Tuning a minibinder against coenzyme Q-binding protein COQ10

The starting design is a helical minibinder of 78 residues. It sits with its third and fifth helices against a largely hydrophobic surface of its target, the coenzyme Q-binding protein COQ10 from Gammaproteobacteria. All structures and binding effects here are computed rather than measured, and they may be mistaken.

Target sequence: MTTHSIERMLPYHPEFIFDLVADVESYPDFLPFWRQARIHARDGNIYYTDQEIGVGIVQERFRTKTTLNYPTAIHVISSEGFFRGLYMRWGFEPAPGGGCRVKFTQSWKLRSFLKQQLLGLLIVENSHTVMNAFERRAHELYSTCGIQHDHPVPHY

Starting binder sequence: PERDIRELGLSPRSARAYRQMVRRVRRRFPATPRLREAFVALVRELIRERGAAAFVALWEANGRNPTAFALWLVFHFP

Backbone model:
């Protein structure tokens, strides 16, 4: 089992960032490569998704089981399809002085040494891209709410 | 890439595809030589196990795209 983590300090409450990350159906709006994401079942604090990514002309589908521990953590298991065996965890902690310490952790285990190495290097290379995309989306949503009088903030 | 082409005995067509793959991998991952090395090592395994024609077909099926092919090598190459 190999694990990689990155952290980012964001100037928004943990609840705001949690809701952004939990809104998987919006991922195609701002994440590179995401084509579709749909929640097809819910069970308490768990939801199940069908997702599709596109890389160039190639499209791949996968399913996830996502466990929500509001507002502190989100656990994602890629259960079927393209990313089977990849586990992801988001952590959201109040930061000293306000805001949120956001931690994105990915864990994987493959039998081949070369595959384990290649995936790990791809994860490191792309981790900042993913976090940057969420940060930009957070700023966009916050600015939209700040501009619109009475616009409801996506808390909950 | 010329050493691998000789050692693997690639035909002119397969050699062209291999050179293209190496160029595109280098362009996509310019700062990470260890990633490029792992990538190319897996491609050599693919060629040894399934042959050069299979490599060409799979490279083309992944749109001649280094990111797509890397993910295929990790998740779909047994």
């Amino acid at each position: 089992m190999t694990t990689h983590s990155i952290e980012r300090m964001l100037p928004y409450h943990p609840e705001f960032i949690f809701d952004l990350v939990a809104d998987v159906e919006s991922y195609p709006d701002f994440l590179p490569f995401w084509r579709q994401a749909r929640i097809h079942a819910r069970d308490g604090n768990i939801y199940y998704t069908d997702q599709e990514i596109g890389v160039g002309i190639v499209q791949e589908r996968f399913r996830t089981k996502t466990t929500l521990n509001y507002p502190t953590a989100i656990h994602v298991i890629s259960s079927e399809g393209f990313f089977r065996g990849l586990y992801m965890r988001w952590g959201f902690e109040p930061a000293p002085g306000g805001g949120c310490r956001v931690k994105f952790t990915q864990s994987w285990k493959l039998r081949s040494f070369l595959k384990q190495q290649l995936l790990g290097l791809l994860i490191v290379e792309n981790s900042h891209t993913v976090m940057n995309a969420f940060e930009r989306r957070a700023h966009e949503l916050y600015s939209t709410c700040g501009i619109q009088h009475d616009h409801p903030v996506p808390h909950y | 890439p010329e050493r691998d082409i000789r050692e693997l005995g690639l035909s002119p067509r397969s050699a062209r595809a291999y050179r293209q793959m190496v160029r595109r991998v280098r362009r996509r991952f310019p700062a990470t030589p260890r990633l490029r090395e792992a990538f190319v090592a897996l491609v050599r395994e693919l060629i040894r196990e399934r042959g050069a024609a299979a490599f060409v077909a799979l490279w083309e099926a992944n749109g001649r795209n280094p990111t797509a092919f890397a993910l295929w090598l990790v998740f779909h190459f047994p």

Binder helix 3 lays L35, A38, A41 and L42 along a leucine-rich target helix that includes L114, L118, L121 and L122. Binder helix 5 reaches from that helix to the target's loop residues F82 and F83 and strand residues V55 and V58. Binder R28 forms a salt bridge with target E125, and binder F77 makes a backbone hydrogen bond to target K115. Each trial mutates the best binder so far, called the reference, and is compared with it.

Trial 1 combines A70Y and V74E in helix 5, where A70 touches target L122 and V74 touches target L118 and L119. Predicted affinity is far lower. The binder cannot be placed reliably on the target, so there are no new contacts to read. A bulky ring and a carboxylate could each be awkward among leucines, but the pair cannot tell us which is responsible.

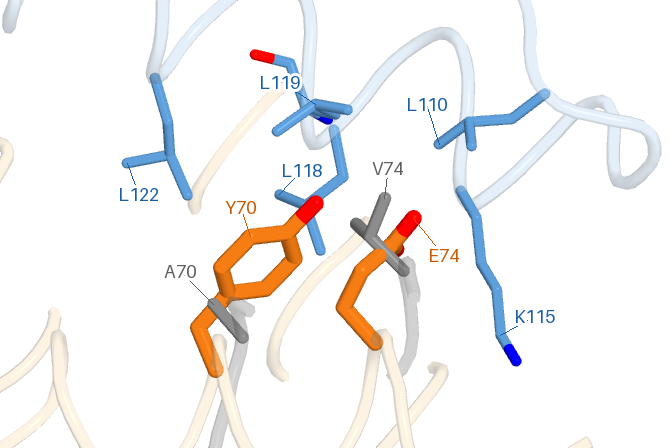
A70Y and V74E near target K115, L118, L119 and L122, with old side chains in gray, new ones in orange and target residues in blue. Throughout, dashed lines are the polar contacts of just the one model drawn; the description keeps to bonds found in a majority of the models.

Trial 2 makes A38L in helix 3, at an alanine resting against target Q117 and L118. The variant underperforms in silico. Leucine meets the same partners, while binder T67 and A68 lose contact with target V55 and V58, respectively. The added bulk finds nothing new and may disturb the seating of helix 5.

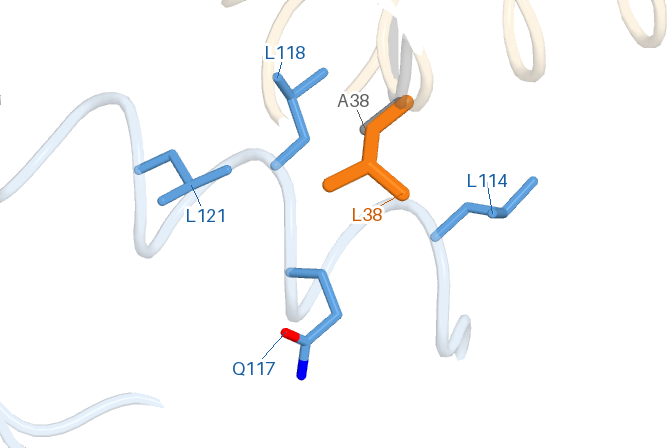
A38L beside target L114, Q117, L118 and L121.

In trial 3, R28D replaces the arginine paired with target E125, and R34Y replaces one that only grazes target Q117 and L121. Computed binding goes down. The salt bridge is gone, with D28 hardly reaching E125, and Y34 merely brushes Q117. Putting an acid near a glutamate is a plausible cost, though the two mutations are not tested apart.

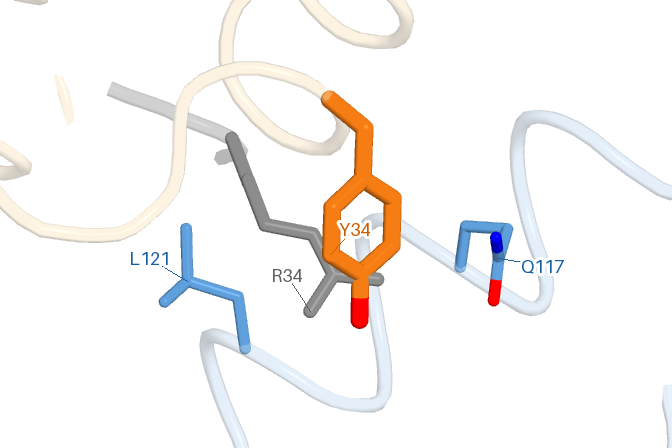
R34Y beside target Q117 and L121.

Trial 4 tests V74A, shortening the valine that lies against target L118 and L119. This is predicted to be very harmful. Alanine only skims target L110, K115 and L118, and binder L71 loses target F82. Although some contacts form elsewhere, position 74 appears to need enough hydrophobic volume to fill the space among the leucines.

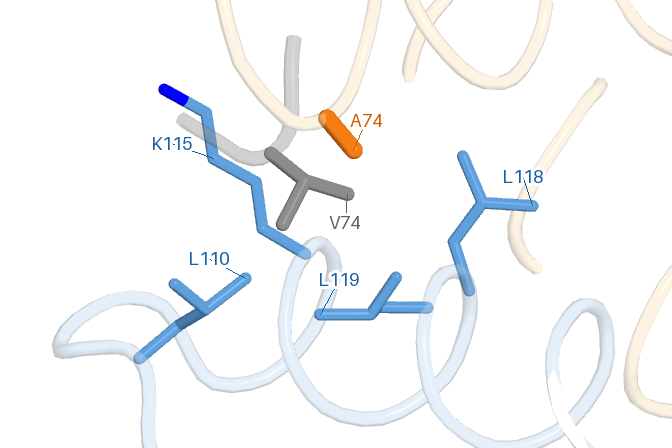
V74A among target L110, K115, L118 and L119.

Trial 5 introduces A68V in helix 5, where the alanine touches target V55 and V58. The result is a poorer predicted binder. Valine keeps only V55. Binder N62 and W72 gain contact with target I57, but binder A38, T67 and L71 each lose a partner. The branched side chain may be too wide for this close approach to the target strand.

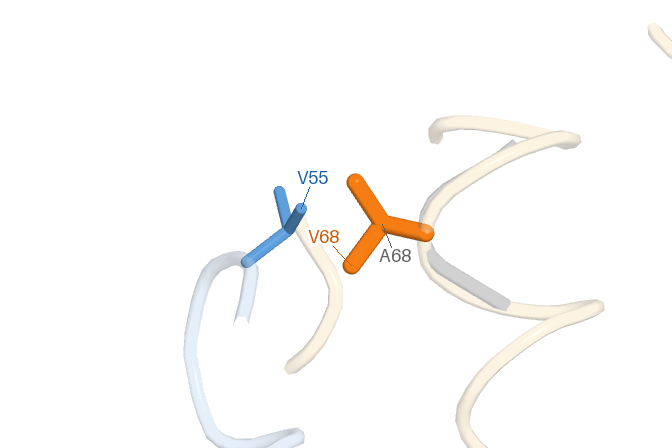
A68V beside target V55, with the old binder laid onto the new pose.

Trial 6 pairs L35R with A38V in helix 3. In the reference, L35 contacts target L118, L121 and L122, and A38 contacts target Q117 and L118. Predicted affinity is lower. Arginine lies along target Q117, G120 and L121, valine meets target L114 and Q117, and binder A41 and L42 lose contacts with that helix. Either mutation could be responsible, although the result agrees with A38L in suggesting little spare room at position 38.

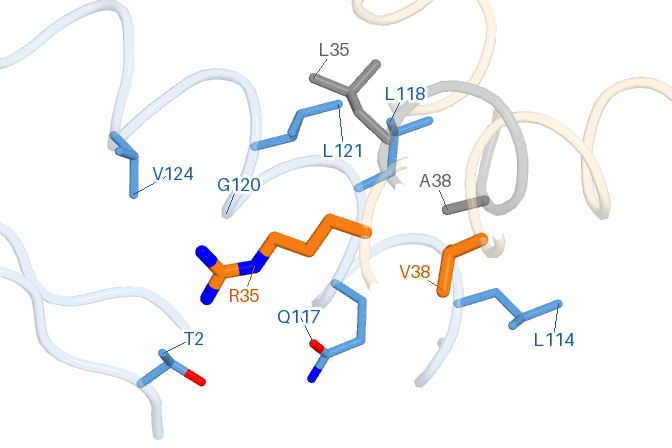
L35R and A38V with target L114, Q117, L118, G120 and L121.

Trial 7 changes the same leucine alone, with L35Q putting a polar amide where it touched target L118, L121 and L122. Computed binding is about unchanged, and the starting design remains the reference. Glutamine retains only L121, which binder F29 and T32 now also touch. These contacts may compensate, and position 35 seems less dependent on a hydrophobic side chain than its neighbours would suggest.

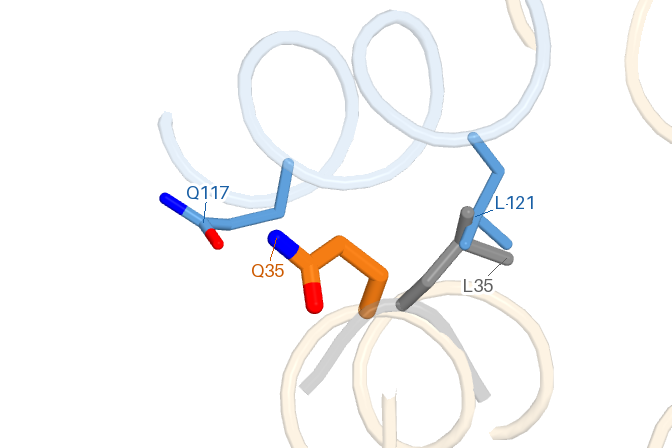
L35Q beside target Q117 and L121, with the old binder superimposed on the new pose.

Trial 8 makes F75L in helix 5, removing a ring that sits against target F82, F83 and L119. The mutation is predicted to be harmful. Leucine keeps the phenylalanines and meets target E60 but loses L119, and several binder contacts with target L118 and L122 change. An aromatic ring probably fits this aromatic patch better than a smaller aliphatic group does.

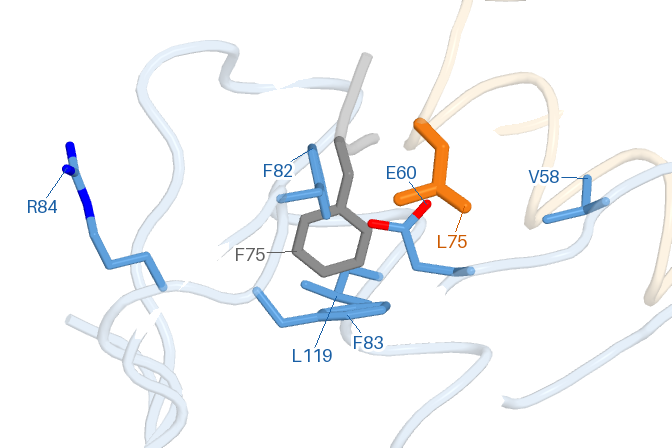
F75L with target E60, F82, F83 and L119.

Trial 9 combines L35R and L71W. The first leucine touches target L118, L121 and L122, and the second, in helix 5, touches target F82. The variant outperforms the starting design in silico and becomes the reference, carrying both mutations forward. The binder settles into a shifted pose, with R35 along target Q117, G120 and L121, and W71 spanning target V55, F83, L119 and L122. A broad indole joining the target's strand, loop and helix is an attractive explanation, especially as R35 also appeared in an underperforming pair. Neither mutation is tested alone, however, so the credit belongs to the combination.

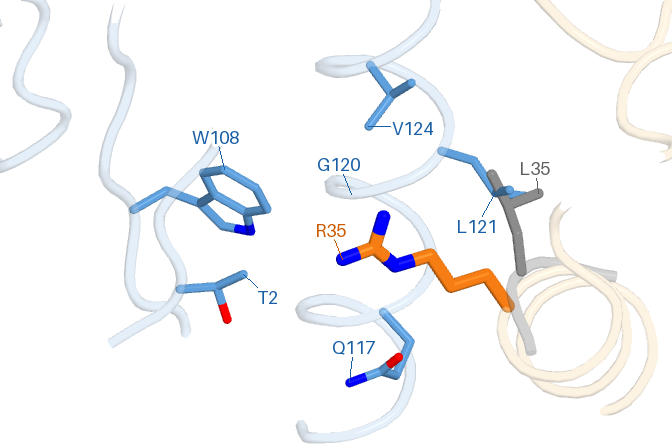
L35R near target Q117, G120, L121 and V124, with the old binder laid onto the new pose.

Trial 10 tests W72I at a helix 5 tryptophan that now covers target I57 and V58. Computed binding goes down sharply. Isoleucine reaches only V58, and across the interface binder R35 and A38 lose target Q117. The large ring probably anchors this side of the site in a way that a short branched chain cannot.

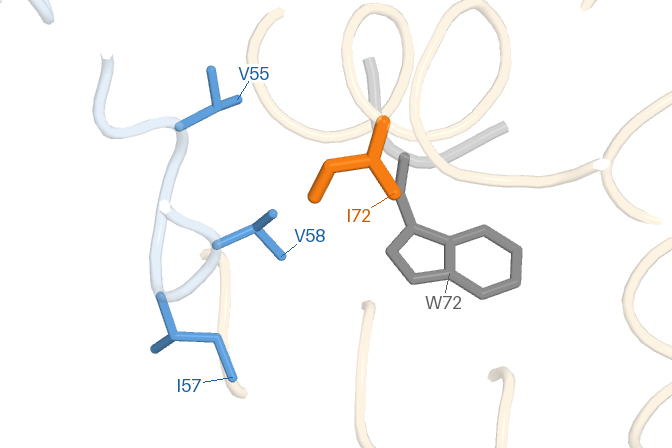
W72I beside target V55, I57 and V58.

Trial 11 makes A70F, where the alanine now faces target L118 and L122. The variant is a far poorer predicted binder. As with the tyrosine-containing pair in trial 1, no trustworthy arrangement of the complex emerges. This time the ring is the only change, which suggests that the two helices approach too closely here to admit an aromatic side chain.

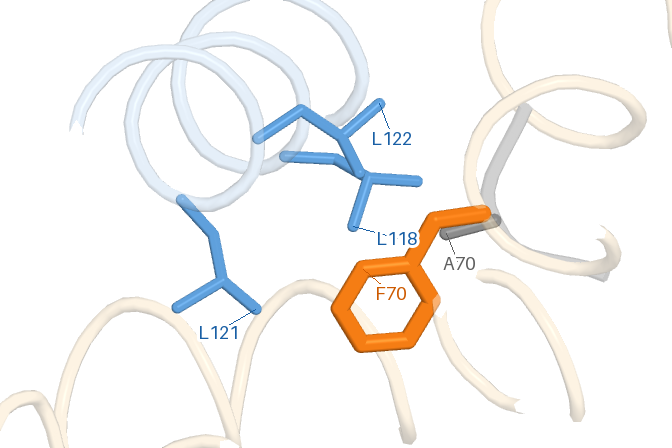
A70F with target L118, L121 and L122.

Trial 12 introduces T32A in the loop before helix 3, where threonine leans on target L121. Predicted affinity is higher, and T32A joins the reference. Alanine makes only a glancing contact with L121, and nothing is gained elsewhere, so the contacts do not explain the improvement.

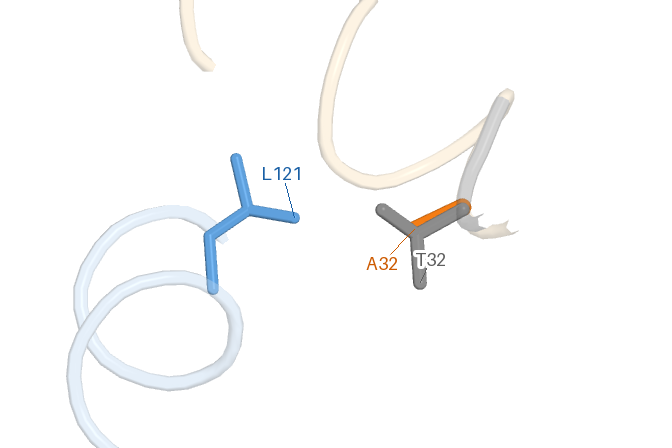
T32A beside target L121.

Trial 13 makes N62K in helix 4. The asparagine rests against target I57 and forms a hydrogen bond to its backbone. The variant underperforms by a wide margin in silico. Lysine touches target V58 instead and loses that bond, and the hydrogen bond from binder T67 to target E125 also disappears. A short amide seems to have the reach and geometry to hold this target loop, which a long, flexible lysine lacks.

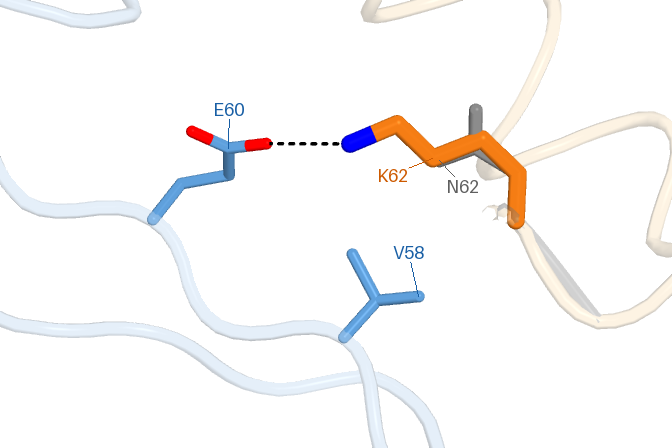
N62K near target V58 and E60, with the old binder overlaid on the new pose.

Trial 14 tests V74F. The valine now contacts target F82 and L118 and makes a backbone hydrogen bond to target K115. The mutation is predicted to be harmless, without a clear gain, and is not kept. Phenylalanine preserves the bond and reaches target F83, L110 and L119, but binder N62 loses its hydrogen bond to target I57. Gains and losses may cancel. Set beside V74A, this suggests that the position tolerates extra hydrophobic bulk much better than too little.

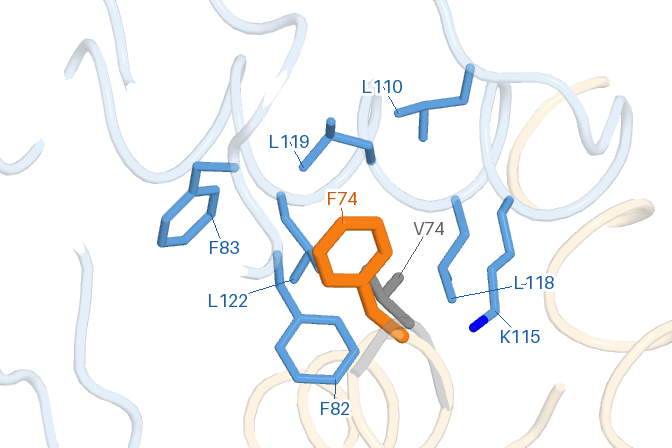
V74F among target F82, F83, L110, K115, L118 and L119.

Trial 15 makes A70G, removing the methyl group that meets target L118 and L122. Computed binding goes up, and the reference takes on A70G. Glycine scarcely contacts either leucine, while binder A68 gains target V55. Glycine usually costs some helix stability, but here it may let helix 5 seat more closely, a reading that also fits the results with aromatic rings at this position.

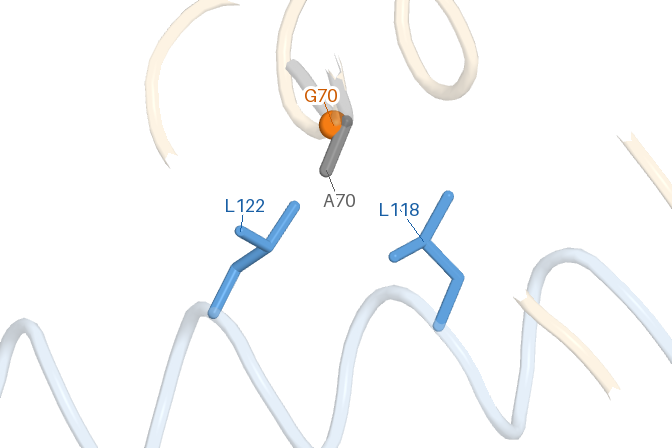
A70G beside target L118 and L122.

In trial 16, N62I replaces the asparagine that touches target I57 and bonds to its backbone. Predicted affinity is much lower. Isoleucine contacts target V55 and V58, but its side chain cannot form a hydrogen bond, and binder W71, W72 and F75 lose target V55, I57 and V58, respectively. Since both a charged and a hydrophobic replacement fare badly, the asparagine's bond probably helps to position this part of the interface, although V74F suggests that its loss can be offset.

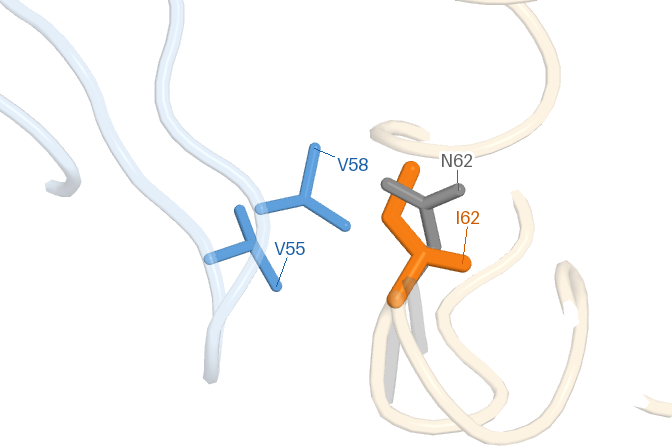
N62I near target V55 and V58, with the old binder laid onto the new pose.

Trial 17 makes R35W, at the arginine lying along target Q117, G120 and L121. Computed binding holds about level, and the reference keeps arginine. Tryptophan retains those partners and adds target T2, W108 and V124. As with L35Q, the position appears permissive, and a wider footprint does not by itself make a better predicted binder.

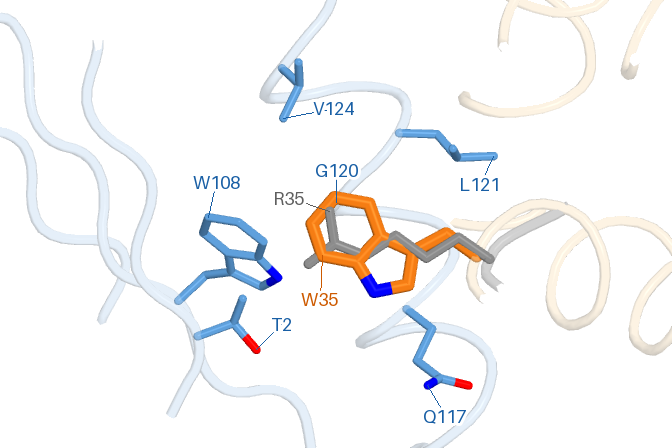
R35W with target T2, W108, Q117, G120, L121 and V124.

The best design overall is the one from trial 15, carrying T32A, L35R, A70G and L71W. It is a far better predicted binder than the starting design, and its interface is modelled with confidence.

Final binder sequence: PERDIRELGLSPRSARAYRQMVRRVRRRFPAAPRRREAFVALVRELIRERGAAAFVALWEANGRNPTAFGWWLVFHFP

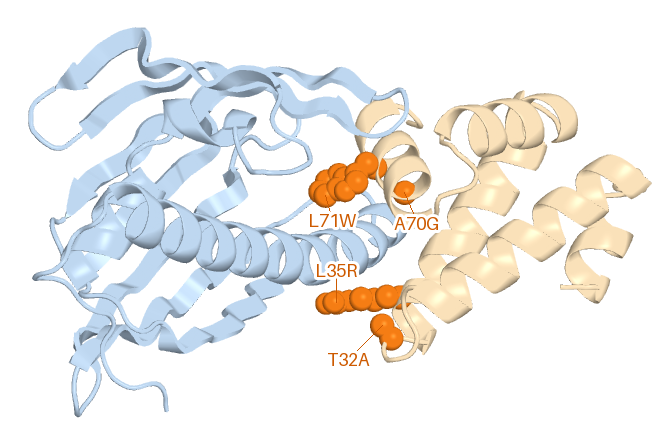
The whole final complex, with the target in pale blue, the binder in pale orange and the side chains that differ from the start as orange spheres.

For this target, the predictions favor a binder whose helix 5 fills the hydrophobic surface between the target's leucine-rich helix, its F82 and F83 loop, and its V55 to V58 segment. On the binder, that means large aromatic side chains at 72 and 75, a hydrophobic residue of at least valine's size at 74, and tryptophan at 71, which is favored in combination with R35. Around this core, the predictions favor asparagine at binder position 62 for the backbone of target I57 and, less certainly, arginine at 28 for target E125. Binder position 35 accepts varied chemistry, and alanine is preferred to threonine at 32 for reasons that remain unclear.

Where the binder comes close to the target, the predictions favor small residues, with glycine at 70 and alanine at 38 and 68. The changes to avoid are adding bulk at those positions, shrinking the hydrophobic side chains at 72, 74 and 75, replacing the amide at 62 and, on the weaker evidence of paired mutations, placing an acid among the target's leucines or next to its E125.